Q: The target is an HPr family phosphocarrier protein from a Poribacteria bacterium: MVAKKNIIVSMRIDVKKANRIADVAKGFESKISLQKELMKANAKSIMGVIMLVADEGDELEIIADGVDSDAAIKTLENLISG

The starting binder is a nanobody, numbered sequentially along its chain: EVKLVESGGGLVQPGGSLRLSCAASGFTVSSNFMGWYRQTPGKQRDLVADIIPNGGIIYGDSVKGRFTISRDNTKNTVYLQMNSLKPEDTAVYYCARIDLNDDSVIFYWGQGTQVTVSS

In silico complex, binder last:
């Protein structure tokens, strides 16, 4: 059950935001990745997420593989794009 | 022992400029996540700028375009150039080393330097 969605970053992902994203992502059973161009990061890793250096307006792909993949994508989309 | 010493704060008029310095010892700034944060009384410390080991830089929305973070690896020092200062920039500015792992964020702070922007 792999789900994918392209989103647009609404605010720069700083250390505080990356911590929040990782925290929220850890609440899902799915394996979750964020991809910016050729860089792919484990969404459950604070370091991985911050190393993307994602700015407002950047396109990310959320990739979730697991039983709760649709919920994971919806939740992370709201956090990153909302 | 990790030590961060900020300097360069002071009183400046709106539209003015200041350059903050953060001298680091006990570790190498180029190998670490470093940042500037600021705090007004009664509020949490807010992001001003982060610089990461690969050279990536993240600014807070309210300072983007006006402030520039940089580092000088030969002096093991991080700088914050603050231009077009506004009264709302008035705060204590803290240099930070930020230790990250998968599960936690740990900040090591300097003592802070006061920046006051007033007409």
């Amino acid at each position: 059950m792999v789900a994918k969605k392209n989103i647009i970053v609404s605010m720069r992902i700083d250390v505080k935001k990356a911590n929040r994203i990782a925290d929220v992502a850890k609440g899902f059973e799915s394996k979750i990745s964020l991809q910016k161009e050729l860089m792919k990061a484990n969404a459950k890793s604070i370091m991985g997420v911050i190393m993307l250096v994602a700015d407002e307006g950047d396109e990310l792909e959320i990739i979730a593989d697991g039983v709760d993949s649709d919920a994971a994508i919806k939740t992370l989309e709201n956090l990153i794009s909302g | 022992e990790v030590k961060l010493v900020e300097s360069g704060g002071g009183l400046v008029q709106p539209g003015g400029s200041l350059r903050l310095s953060c001298a680091a010892s006990g570790f190498t700034v180029s190998s670490n996540f470093m940042g500037w944060y600021r705090q007004t009384p009664g509020k949490q410390r807010d992001l001003v700028a982060d610089i990461i080991p690969n050279g990536g830089i993240i600014y807070g929305d309210s300072v983007k375009g006006r402030f520039t973070i940089s580092r000088d690896n030969t002096k093991n020092t991080v700088y914050l150039q603050m231009n077009s200062l506004k009264p709302e920039d008035t705060a204590v500015y803290y240099c930070a080393r930020i230790d990250l792992n998968d599960d936690s964020v740990i900040f090591y702070w300097g003592q802070g330097t006061q920046v006051t922007v007033s007409s």

A: Every structure and effect on binding here is computed rather than measured.

Q: Taking the best design so far as the parent sequence each time, is binding increased, decreased or unchanged by the binder mutation Asn101 to Thr?

A: Increased, by prediction, and Thr101 is kept. The starting binder has no reliable pose to compare with, and this CDR3 threonine only grazes the target's Ile46 and Met47, so contacts don't explain the gain.

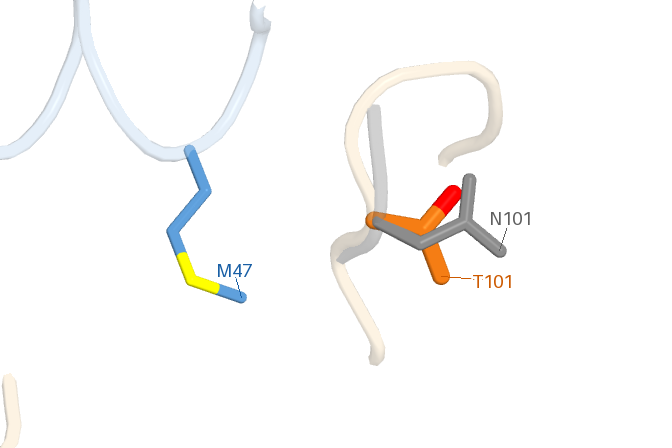
Asn101 to Thr beside target Met47, with the old side chain gray, the new one orange and the target blue. Only one of the repeated predictions is pictured each time, with dashes for its possible hydrogen bonds; the text goes by what most predictions agree on, which may be fewer bonds.

Q: Can you tell me whether Phe33 to Val damages the interface?

A: No, it is predicted to benefit binding, and it carries forward. In CDR1, phenylalanine rests against the target's helical Ile50 and Met51, whereas valine meets Met47. Binder Leu100 gains packing against target Ile46 and Met47, while binder Asp102 loses a backbone hydrogen bond to Ile46. The smaller side chain may let the loops settle differently on this hydrophobic patch.

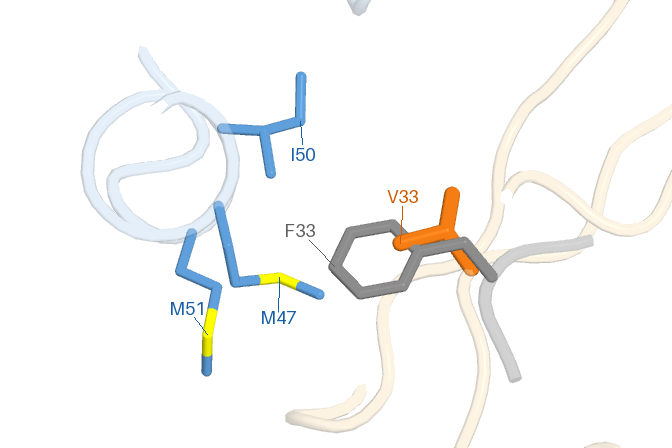
Phe33 to Val, with target Met47, Ile50 and Met51.

Q: Should I expect Ile58 to Asn to boost binding?

A: No, expect a steep decline. This CDR2 isoleucine lies against the target's Arg12, Asp14 and Ile50, and with asparagine the binder cannot be placed reliably. The position probably needs a nonpolar side chain.

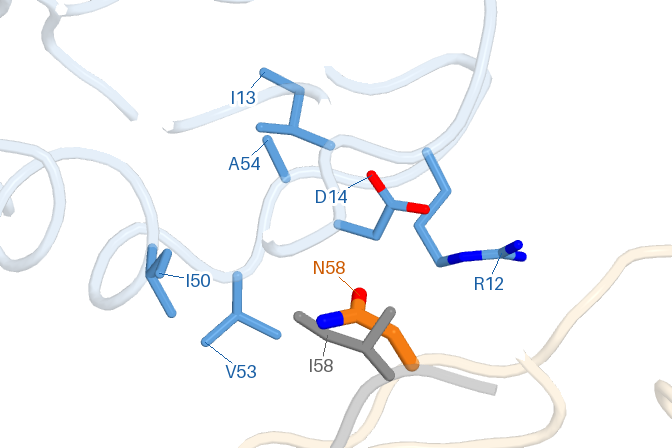
Ile58 to Asn, with target residues including Arg12, Asp14 and Ile50.

Q: Is Ile52 to Phe with Asp102 to Ser affinity-enhancing, reducing or neutral?

A: Strongly affinity-reducing, as modelled. In the parent sequence, Ile52 in CDR2 contacts target Ile50 and Met51, and Asp102 in CDR3 hydrogen-bonds through its backbone to target Lys26. The double mutant has no dependable pose, and neither mutation can be blamed alone.

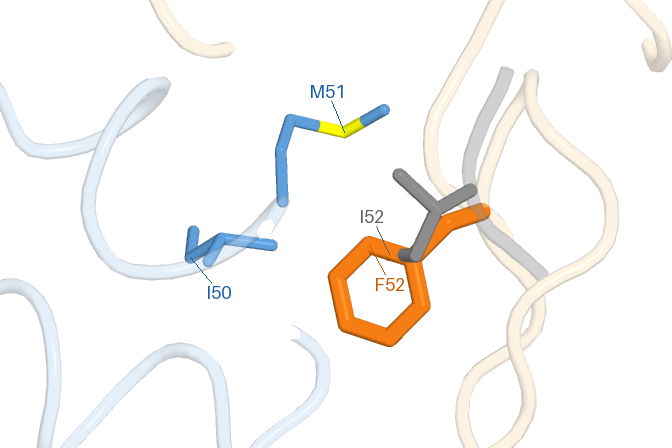
Ile52 to Phe, with target Ile50 and Met51.

Q: Were the binder to carry Asp103 to Arg, how would it fare?

A: Worse than the parent sequence, by prediction. Asp103 in CDR3 forms a salt bridge with the target's Lys26. Arginine hardly reaches that lysine and shares its charge, so the lost attraction probably explains the decline.

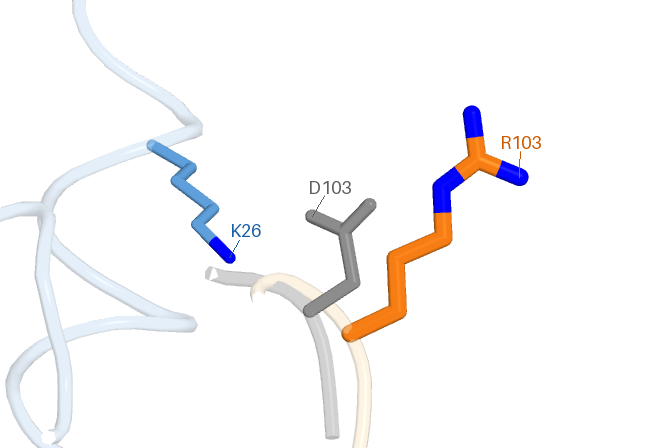
Asp103 to Arg, with target Lys26.

Q: How would you classify the effect of Val105 to Trp?

A: Predicted binding is greatly decreased. This CDR3 valine sits against the target's Val15, Asn19 and Ile46. Tryptophan keeps those partners, adds Lys16 and hydrogen-bonds to Asn19, so the contacts don't account for the loss.

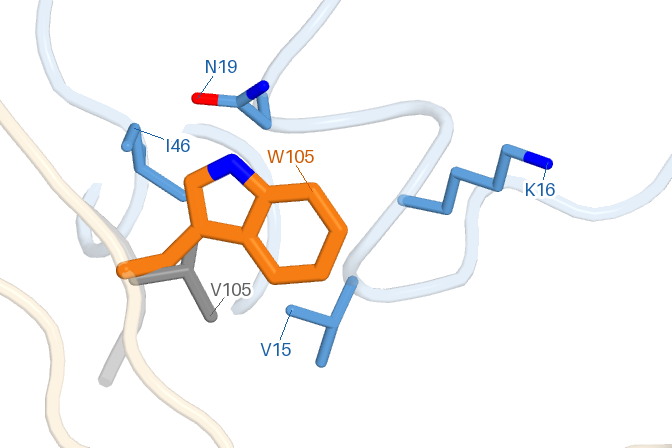
Val105 to Trp, with target Val15, Lys16, Asn19 and Ile46.

Q: Does Tyr59 to Phe damage the interface?

A: No, binding is predicted to hold, and the parent sequence stays. Either residue at this CDR2 position hydrogen-bonds to target Arg12 through its own backbone, which suggests the hydroxyl is dispensable.

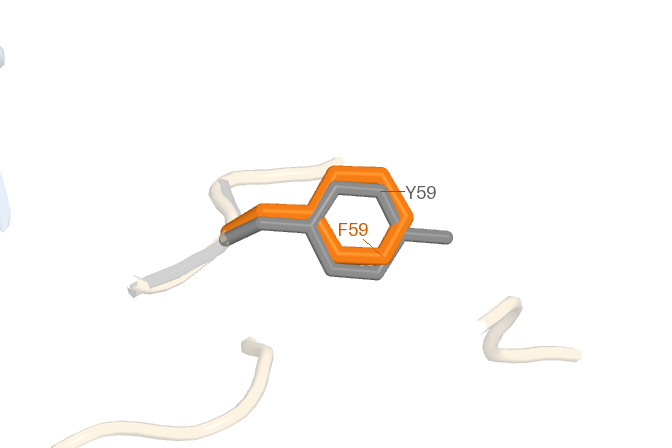
Tyr59 to Phe, with no target residue close enough to draw.

Q: Should I expect a boost from Ile58 to Arg?

A: No, expect a large drop. Isoleucine's packing against target Arg12, Asp14 and Ile50 gives way to an uncertain pose. A long, charged side chain seems as unsuitable here as the small, polar asparagine.

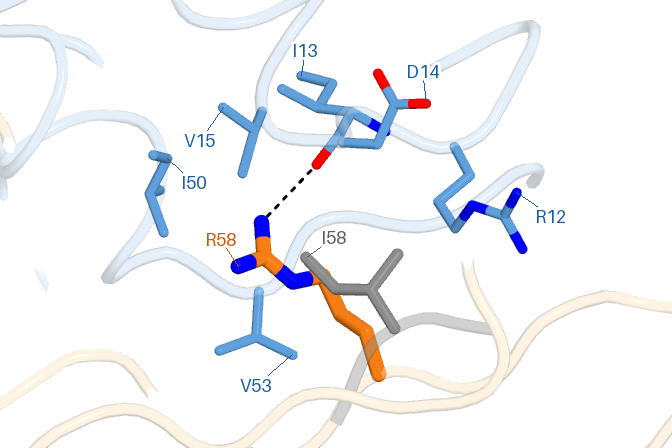
Ile58 to Arg, with target residues including Arg12, Asp14 and Ile50.

Q: How would you categorise Ile52 to Val together with Leu100 to Val?

A: Affinity-enhancing in the prediction, and both are kept. Position 52 retains target Met51 but lets go of Ile50, while position 100 in CDR3 adds Ile50 to Ile46 and Met47. Binder Ile58 trades target Asp14 and Ile50 for Val53, binder Asp102 regains its backbone bond to target Ile46, and binder Phe107 meets target Val15. Smaller hydrophobic residues may seat the loops better, though neither mutation can take sole credit.

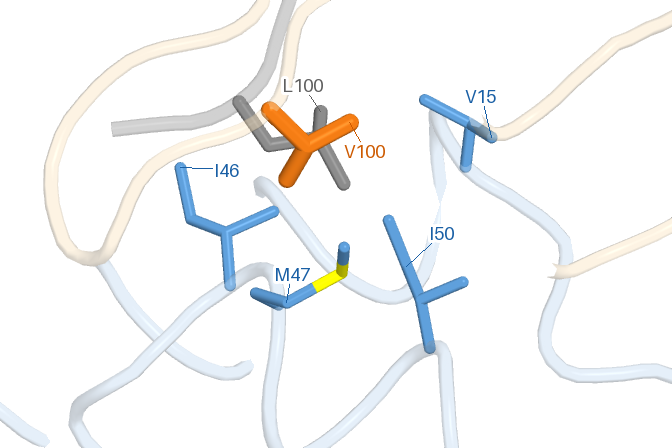
Leu100 to Val, with target Val15, Ile46, Met47 and Ile50.

Q: How would a design with Ile58 to Leu fare?

A: It is predicted to do better, and becomes the parent sequence. Isoleucine now contacts the target's loop residues Arg12, Val53 and Asp55, and leucine keeps only Val53 and Asp55. Its different branching may fit better while staying nonpolar, but the contacts alone don't show why.

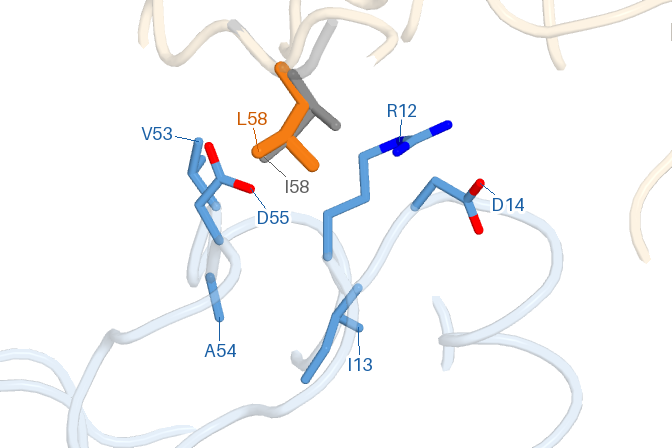
Ile58 to Leu, with target residues including Arg12, Val53 and Asp55.

Q: Is binding increased, decreased or unchanged with Asp50 to Arg?

A: Sharply decreased, as computed. The binder's Asp50, in CDR2, only brushes target Asp14 and Val15. Arginine hydrogen-bonds to the backbone of target Ile50, but binder Asn54 loses its bond to the backbone of target Met51. Accommodating the long, positive side chain may disturb the loop.

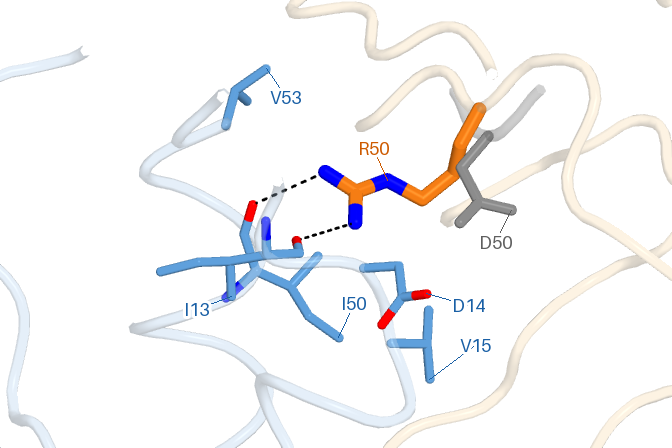
Asp50 to Arg, with target residues including Asp14, Val15 and Ile50.

Q: Would Val52 to Tyr with Ile57 to Thr harm the interface?

A: Yes, predicted binding suffers. In the current parent sequence, Val52 touches target Ile50 and Met51, while tyrosine exchanges Met51 for Val53. Position 57, also in CDR2, skims target Val53 either way. The ring may fit poorly, but its effect isn't isolated.

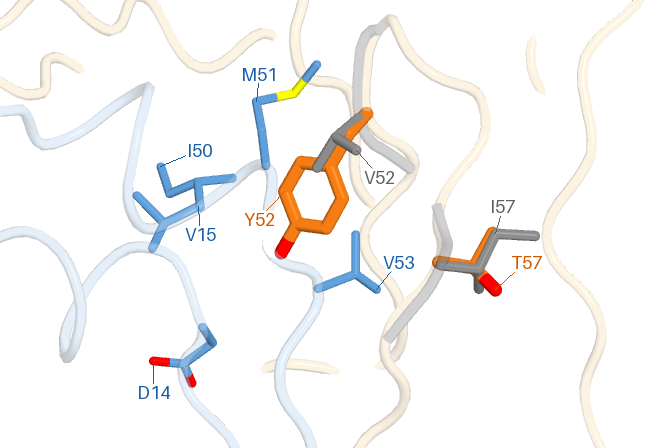
Val52 to Tyr and Ile57 to Thr, with target residues including Ile50, Met51 and Val53.

Q: Should Val33 to Ile boost binding?

A: No, expect about the same, so Val33 stays. Isoleucine keeps target Met47 and adds Ile50 without evident benefit. Either branched aliphatic residue appears to suit this spot.

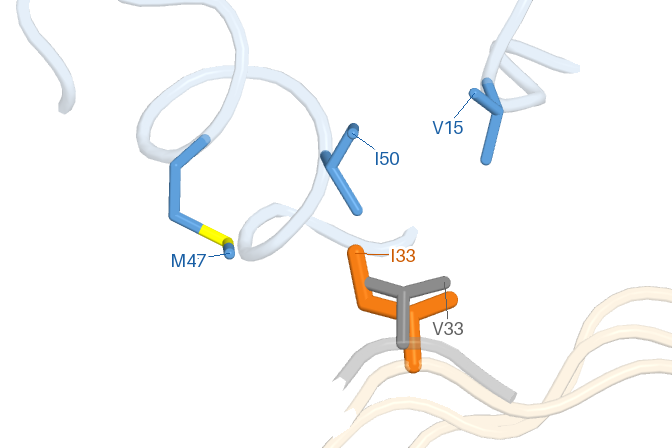
Val33 to Ile, with target Val15, Met47 and Ile50.

Q: Which category does Tyr59 to Gln fall into?

A: Affinity-reducing, by prediction. Tyrosine now makes only glancing contact with target Arg12, as does glutamine, so contacts offer no explanation. Since phenylalanine is tolerated, an aromatic ring may help support the binder's own structure.

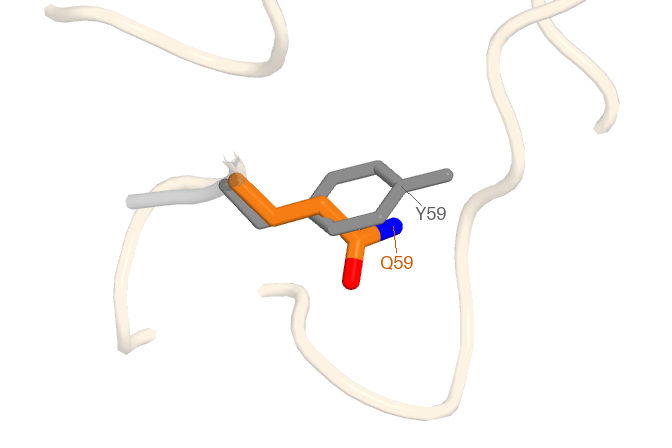
Tyr59 to Gln, with no target residue near enough to show.

Q: Were the binder to carry Val52 to Phe and Ile57 to Met, how would it compare?

A: It is expected to bind worse than the parent sequence. Like tyrosine, Phe52 keeps target Ile50 and swaps Met51 for Val53, which position 57 still only skims. Each design with a ring at 52 declines, suggesting a size limit, although each also carries a second mutation.

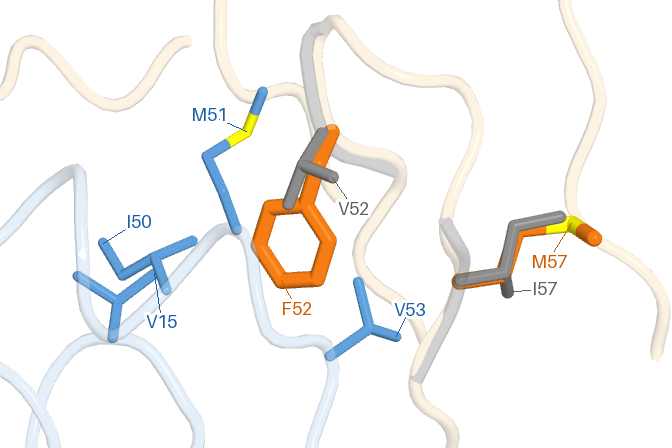
Val52 to Phe and Ile57 to Met, with target Val15, Ile50, Met51 and Val53.

Q: How would you classify Ile98 to Asp?

A: Modelled binding is greatly decreased. This CDR3 isoleucine leans on target Val15, and aspartate leaves no convincing pose. Putting a charge against that nonpolar side chain is probably costly.

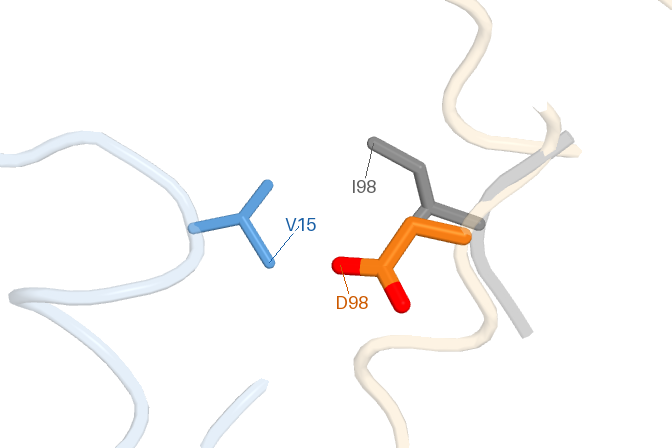
Ile98 to Asp, laid onto the parent sequence's pose beside target Val15.

Q: Does Asn54 to Ser damage the interface?

A: No, predicted binding holds, though the parent sequence keeps Asn54. This CDR2 asparagine nestles against target Met51 and hydrogen-bonds to its backbone. Serine scarcely reaches Met51, while binder Val52 gains contact with target Val53. Either that compensates or the hydrogen bond may matter little.

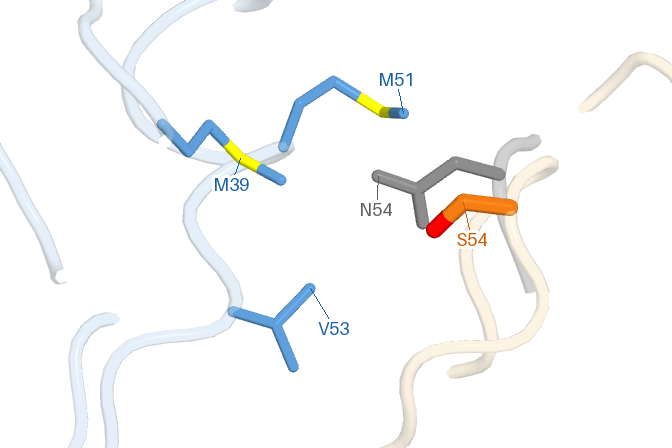
Asn54 to Ser, with target Met39, Met51 and Val53.

Q: Should I expect a boost from Val105 to Tyr with Phe107 to Met?

A: No, expect little change, and neither is kept. Tyr105 retains target Val15 and Asn19 and trades Ile46 for Lys16. Nearby in CDR3, position 107 loses its faint contact with target Val15. A ring at 105 is tolerated in this pairing, so bulk alone may not explain the tryptophan result.

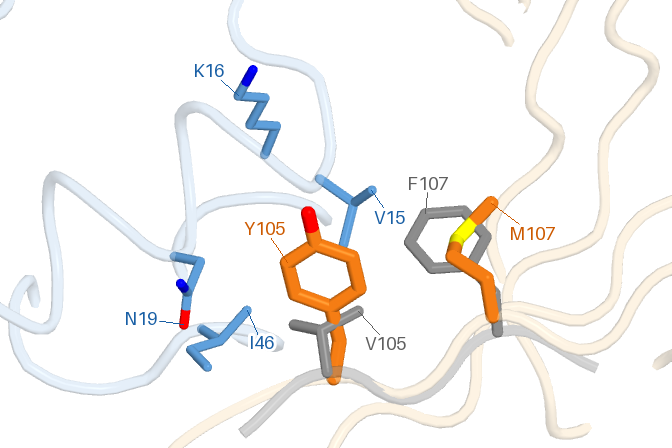
Val105 to Tyr and Phe107 to Met, with target Val15, Lys16, Asn19 and Ile46.

Q: Which design is best overall?

A: The one combining Phe33 to Val, Ile52 to Val, Ile58 to Leu, Leu100 to Val and Asn101 to Thr. It has a confidently modelled interface and is predicted to bind far better than the start: EVKLVESGGGLVQPGGSLRLSCAASGFTVSSNVMGWYRQTPGKQRDLVADIVPNGGILYGDSVKGRFTISRDNTKNTVYLQMNSLKPEDTAVYYCARIDVTDDSVIFYWGQGTQVTVSS

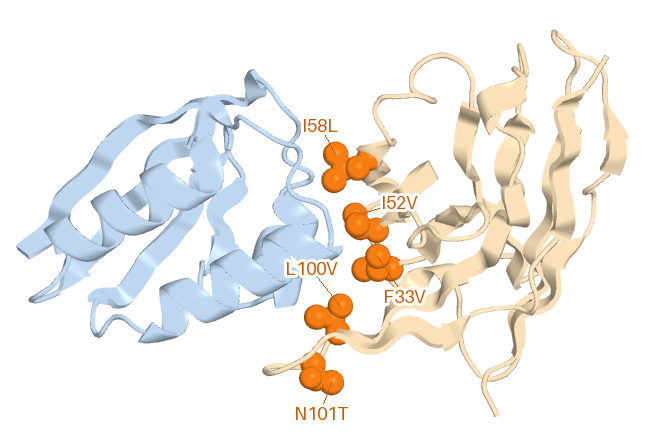
The final complex, with the target pale blue, the binder pale orange and the mutated side chains as orange spheres.

Q: What does this target want from a binder?

A: The predictions favor modest aliphatic side chains against its hydrophobic helical surface. Binder Val33, Val52, Pro53 and Val100 cover the target patch formed by Ile46, Met47, Ile50 and Met51. Binder Ile98 and Val105 meet target Val15, and binder Leu58 lies against target Val53 and Asp55.

They also favor complementary charges, particularly binder Asp103 opposite target Lys26. The binder's framework Asp61 and Lys64 form salt bridges with target Arg12 and Asp55 respectively, though no mutation tests them.

On the binder, the predictions argue against polar or charged residues at 58, aspartate at 98, arginine at 50 or 103, glutamine at 59, tryptophan at 105, phenylalanine at 33 and probably aromatic rings at 52. Extra contacts alone do not reliably improve predicted binding.